Student: The target is the ribosomal processing cysteine protease Prp from Eubacterium, and the binder is a nanobody.

Target sequence: MTNITFYKTNNSFVGFRVLGHSGYAEEGSDIVCAGISVLTINFINSVDSFTNDKFILNENPDKALIEFKFKSKSSEQSQLLFKSLALGLNDLYEENRDFISLDYKEV

Starting design: QVQLQESGGGLVQAGGSLRLSCAASGSISSFFFLGWYRQAPGKQRELVAVILGRFIYPADSVKGRFTISRDNAKNTVYLQMDSLRPEDTAVYYCNARVSLLSRDGYWGQGTQVTVSS

How does it sit?

Tutor: CDR3 lies against the target's Cys33 to Ile41 helical stretch and its His21 and Glu27. CDR2 meets target Ile44, Asn45, Asp48 and a neighbouring strand, while the framework reaches target Glu59, Pro61 and Asp62. Numbering runs sequentially along each chain. Every structure and change in binding here is predicted, not measured.

Student: In CDR3, Leu101 packs against target Val18, Cys33, Ile36 and Ala64, and its backbone hydrogen-bonds to His21. How does L101R affect the bound state?

Tutor: It is predicted to be destabilised. No reliable pose emerges; perhaps the long, positive arginine fits this recess poorly.

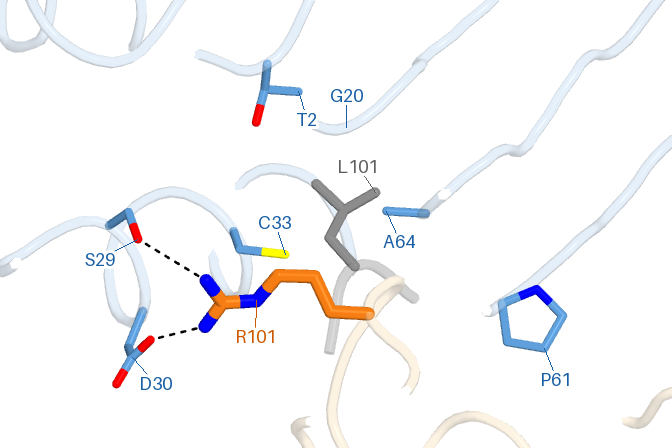
L101R near target Cys33 and Ala64, with the old side chain gray, the new one orange and target residues blue. The close-ups each come from a single predicted structure, whose polar contacts are dashed; the description keeps to bonds found in a majority of the models.

Student: Arg54 in CDR2 only grazes target Asn45. What does R54Y do to binding?

Tutor: It weakens predicted binding and leaves the pose uncertain. So slight a contact doesn't explain why.

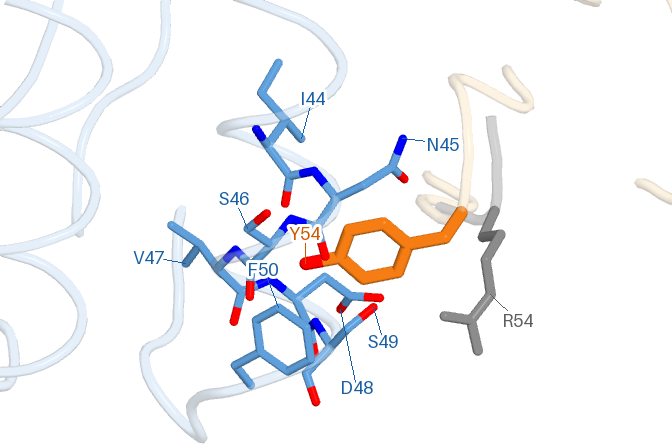
R54Y laid onto the parent's pose, near target Asn45 and Asp48.

Student: Leu100 in CDR3 touches target Ser37, Thr40, Ile41 and Ile66. Would you keep L100Y or drop it?

Tutor: Drop it; predicted binding suffers. There is no dependable pose, though the ring may be hard to accommodate with the loop seated this way.

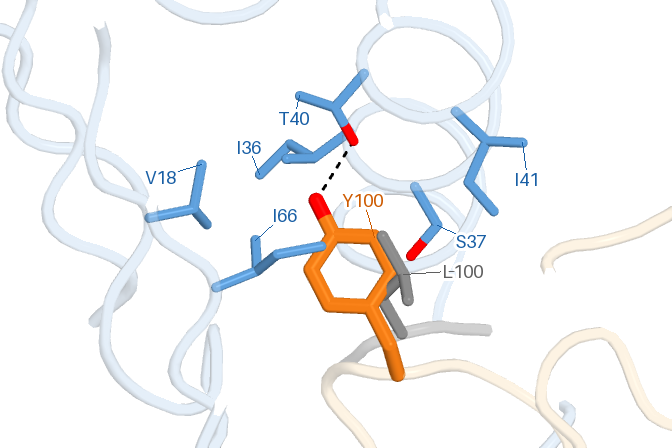
L100Y near target Ser37, Thr40 and Ile66.

Student: Tyr57 in CDR2 packs on target Leu57 and hydrogen-bonds to its backbone. Does Y57F leave binding intact?

Tutor: No, it impairs modelled binding, and the placement becomes unclear. Only the hydroxyl is removed, so its hydrogen bond probably matters.

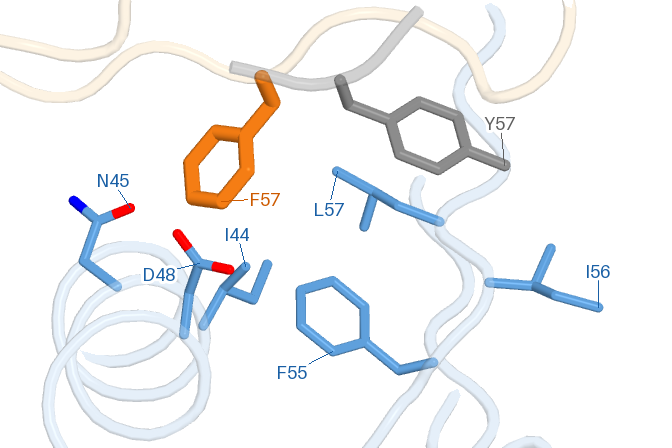
Y57F near target Phe55 and Leu57.

Student: The binder's Phe55, in CDR2, rests on target Ile44, Asn45, Asp48 and Phe55. How would you characterise the impact of F55H?

Tutor: The bound state is greatly stabilised in the prediction, and this becomes the parent sequence. His55 packs on target Asn45 and hydrogen-bonds to Asp48, which phenylalanine's ring cannot do. Binder Tyr57 also trades its backbone bond for one to target Asn45 and gains packing on Ile44 and Asp48. Both effects may contribute.

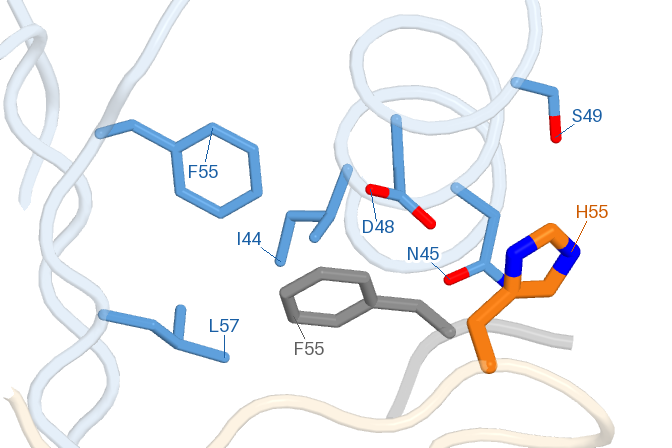
F55H near target Asn45 and Asp48.

Student: Phe32 in CDR1 leans on target Ile41. What does F32N do?

Tutor: Nothing notable; predicted binding holds steady, and the parent sequence stays. Asn32 finds no lasting partner, and CDR3 loses contacts with target Glu27, so these interactions seem dispensable here.

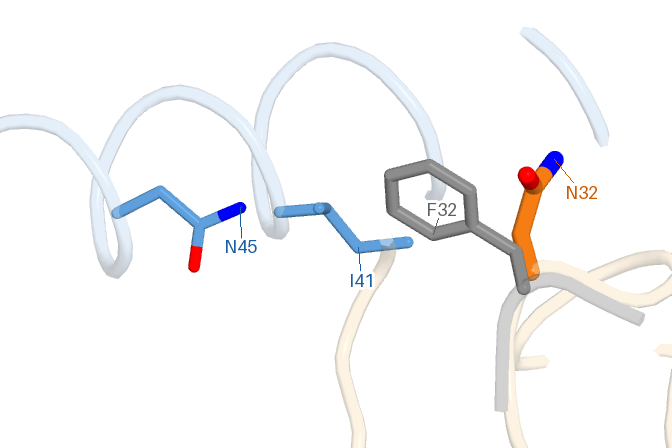
F32N near target Ile41 and Asn45.

Student: Ser99 in CDR3 now just brushes target Cys33 and Ser37. Keep S99P or drop it?

Tutor: Either way; computed binding doesn't shift, so serine stays. Proline brushes the same residues, and the loop apparently tolerates its rigidity despite losing some neighbouring packing.

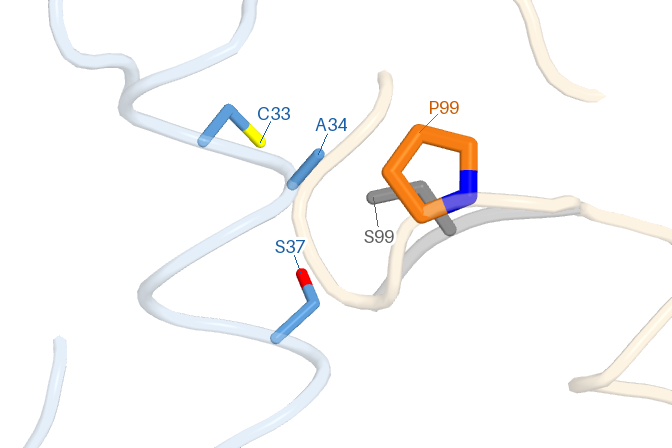
S99P near target Cys33 and Ser37.

Student: Leu101 still sits among target Val18, Cys33, Ile36 and Ala64. Does L101D leave binding intact?

Tutor: Yes, and it improves the prediction, so it joins the parent sequence. Asp101 hydrogen-bonds to target His21 and packs on His21 and Ala64, while binder Leu100 picks up target Cys33 and Ile36. A short acidic side chain may suit the histidine and leave Leu100 room, as arginine would not.

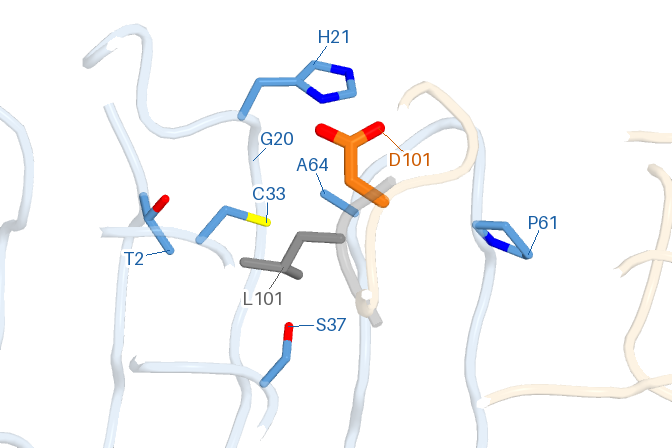
L101D near target His21, Cys33 and Ala64.

Student: Leu52 in CDR2 packs on target Ile44, its backbone bonding to Asn45. How does L52D affect the bound state?

Tutor: It is predicted to be strongly destabilised, with no trustworthy pose. Burying a charge against the target's hydrophobic Ile44 is probably costly.

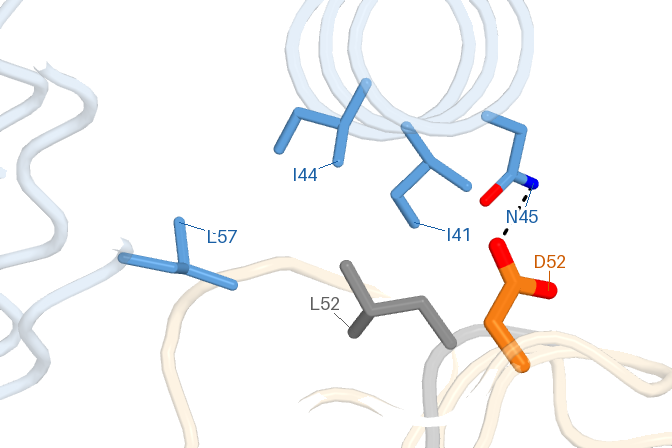
L52D near target Ile41, Ile44 and Asn45.

Student: Arg97 in CDR3 forms a salt bridge with target Glu59 and touches Pro61. What does R97L do to binding?

Tutor: It greatly weakens predicted binding. The nanobody shifts, Leu97 meets target Leu65, and binder His55 loses target Asp48. The salt bridge likely holds the whole pose in register.

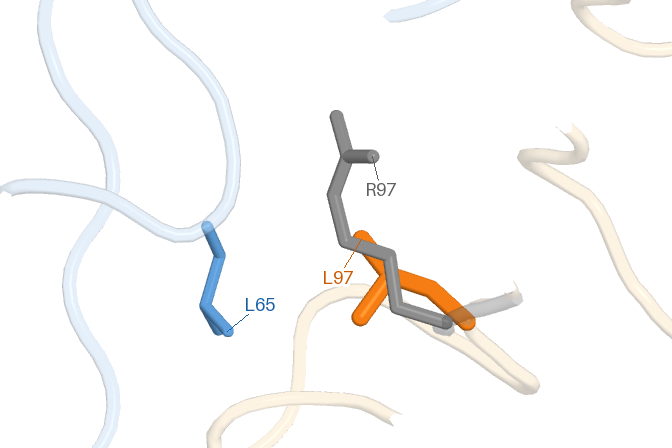
R97L near target Leu65, with the old binder laid onto the new pose.

Student: Asp104 in CDR3 hydrogen-bonds to the backbone of target Gly28. Would you keep D104N?

Tutor: Either way; modelled binding doesn't move, and aspartate stays. Asparagine makes the same bond, suggesting the charge is unnecessary.

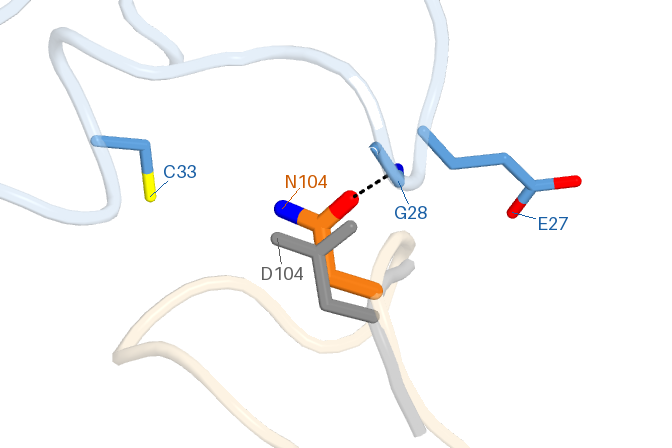
D104N near target Glu27 and Gly28.

Student: Asn95, at the base of CDR3, scarcely reaches target Pro61. Does N95Y leave binding intact?

Tutor: No, it severely impairs predicted binding. Tyrosine packs on target Pro61, but CDR1's contacts rearrange, and binder Leu47 and His55 lose target Glu59 and Asp48 respectively. The ring may act as a wedge.

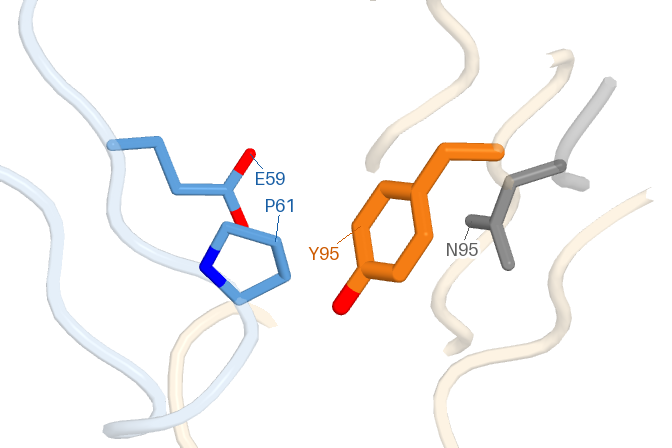
N95Y near target Glu59 and Pro61.

Student: Back to Leu52, against target Ile44 and Asn45. What is the impact of L52I on the bound state?

Tutor: It is predicted to be unaltered, so leucine stays. Isoleucine keeps the backbone bond and packs on target Ile41 instead. Given aspartate's result, hydrophobic character seems more important than exact shape.

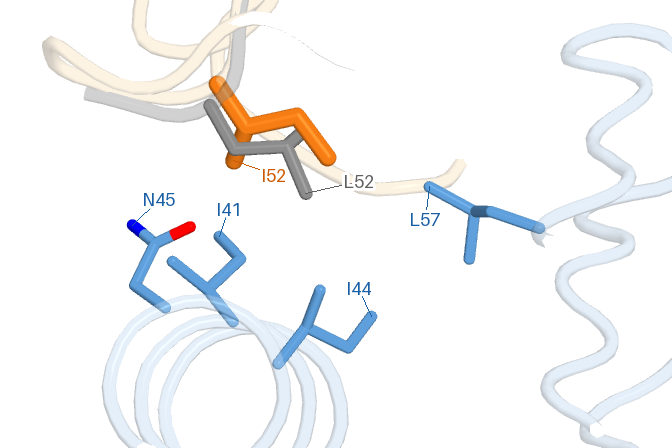
L52I near target Ile41, Ile44 and Asn45.

Student: Leu100 now touches target Cys33, Ile36, Ser37 and Ala64. What does L100M do?

Tutor: Nothing notable to computed binding, and the change isn't carried forward. Methionine retains the backbone bond to target Ser37 and reaches Val18, Ala64 and Ile66, apparently exchanging one hydrophobic fit for another.

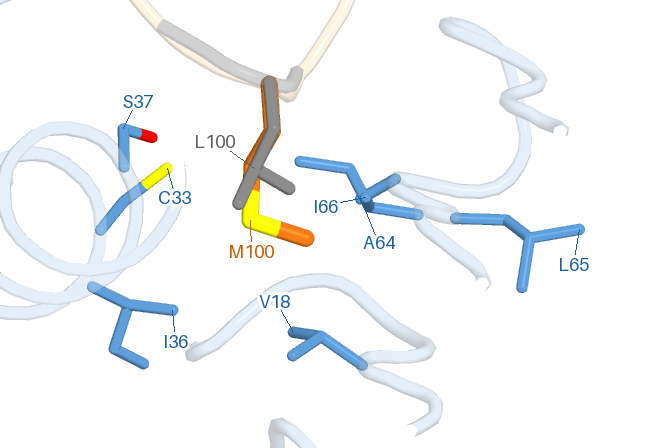
L100M near target Val18, Ala64 and Ile66.

Student: Tyr57 now packs on target Ile44, Asp48, Phe55 and Leu57, hydrogen-bonding to Asn45 and the Ile44 backbone. Keep Y57L or drop it?

Tutor: Drop it; predicted binding suffers. The new leucine touches only target Leu57. It probably cannot bridge helix and strand, and it has no hydroxyl.

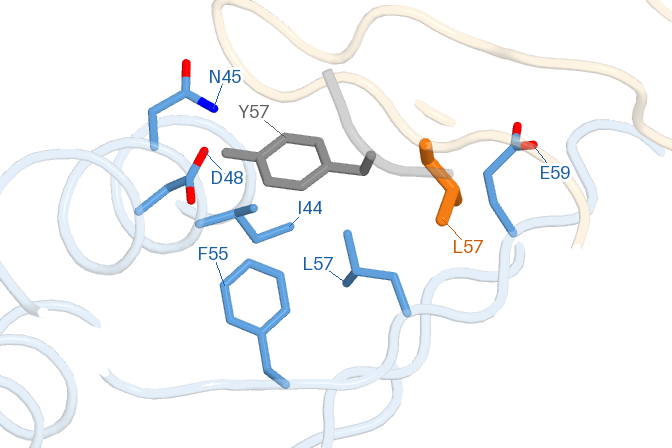
Y57L near target Ile44, Asn45 and Leu57.

Student: Does Y57S, replacing that same tyrosine, leave binding intact?

Tutor: No, modelled binding falls sharply. Serine holds no steady contact, and binder Asp60 loses its salt bridge to target Lys71. The replacements together suggest this site wants both the ring and the hydroxyl at its tip.

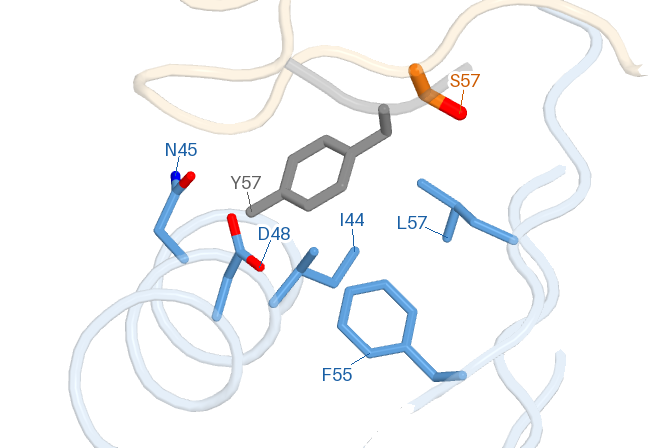
Y57S near target Ile44, Asp48 and Leu57.

Student: Ser102 in CDR3 now touches target Pro61, hydrogen-bonding to its backbone and to Asp62. How does S102F affect the bound state?

Tutor: It is predicted to be stabilised, and the change enters the parent sequence. Phe102 packs on target Glu59, Pro61 and Ile66, while framework Gln44 gains target Asn60 and Lys63. Covering that surface and engaging the framework plausibly outweigh the lost hydrogen bonds.

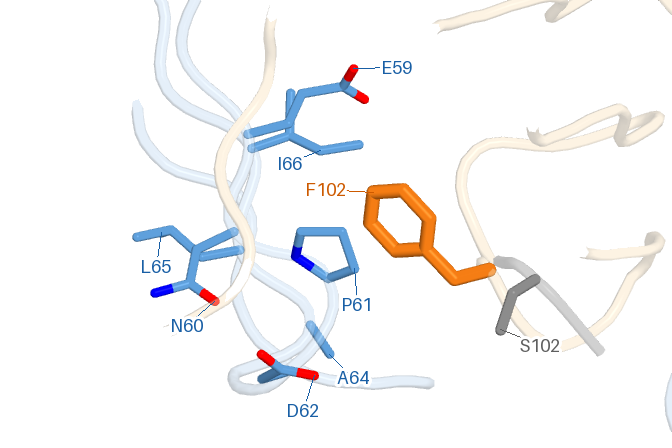
S102F near target Glu59, Pro61 and Ile66.

Student: Phe32 still rests on target Ile41. What does F32L do to binding?

Tutor: Predicted binding holds steady, so phenylalanine stays. Leucine makes the same contact, and like asparagine suggests an undemanding position.

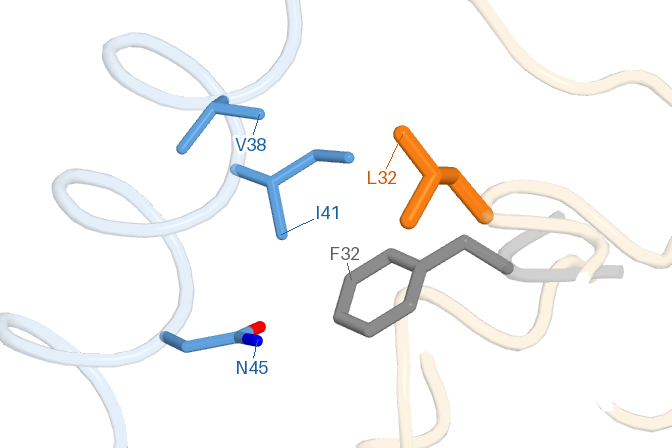
F32L near target Val38 and Ile41.

Student: In this parent sequence, Leu100 contacts target Ile36, Ser37, Thr40 and Ile66. Would you keep L100Y here?

Tutor: Either way; predicted binding doesn't shift, and leucine stays. Tyrosine hydrogen-bonds to target Thr2 and packs on Val18, Cys33, Ile36 and Ser37, but binder Arg45 and Asp104 lose bonds to the target. This change hurt the starting design, so the intervening substitutions may have made room.

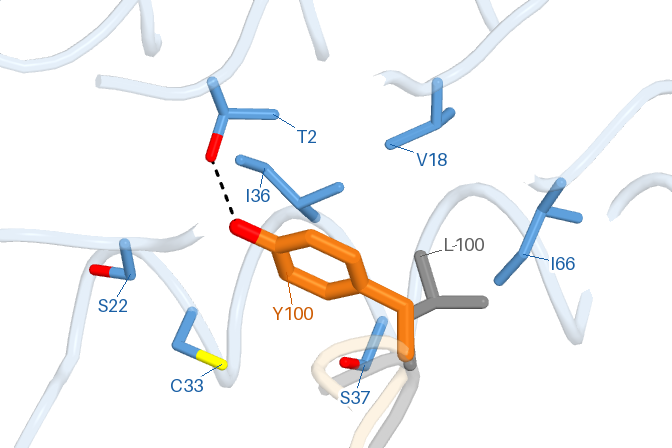
L100Y near target Thr2, Val18 and Ile36.

Student: Which design comes out best overall?

Tutor: The one carrying F55H, L101D and S102F. Its predicted binding is far better than the starting design's, with a confidently modelled interface.

Final design: QVQLQESGGGLVQAGGSLRLSCAASGSISSFFFLGWYRQAPGKQRELVAVILGRHIYPADSVKGRFTISRDNAKNTVYLQMDSLRPEDTAVYYCNARVSLDFRDGYWGQGTQVTVSS

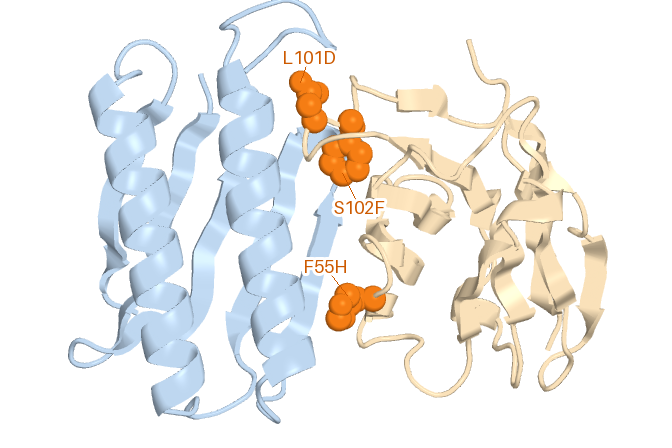
The final complex, with the target pale blue, the binder pale orange and side chains differing from the start as orange spheres.

Student: So what does this target want from a binder?

Tutor: Around target Ile44, Asn45 and Asp48, the predictions favor a hydrophobic residue at binder position 52, a hydrogen-bonding histidine at 55 and tyrosine at 57. Around target Glu59 and Pro61, they favor Arg97 for its salt bridge and Phe102 for packing. Position 100 suits leucine or methionine, with tyrosine tolerated only in some contexts. Aspartate is favored at 101, though its direct contacts don't persist in the final model. Positions 32, 99 and 104 accept the changes tried.

The predictions argue against an acid at 52, arginine at 101, tyrosine at 54 or 95, and giving up Arg97 or either the ring or hydroxyl of Tyr57.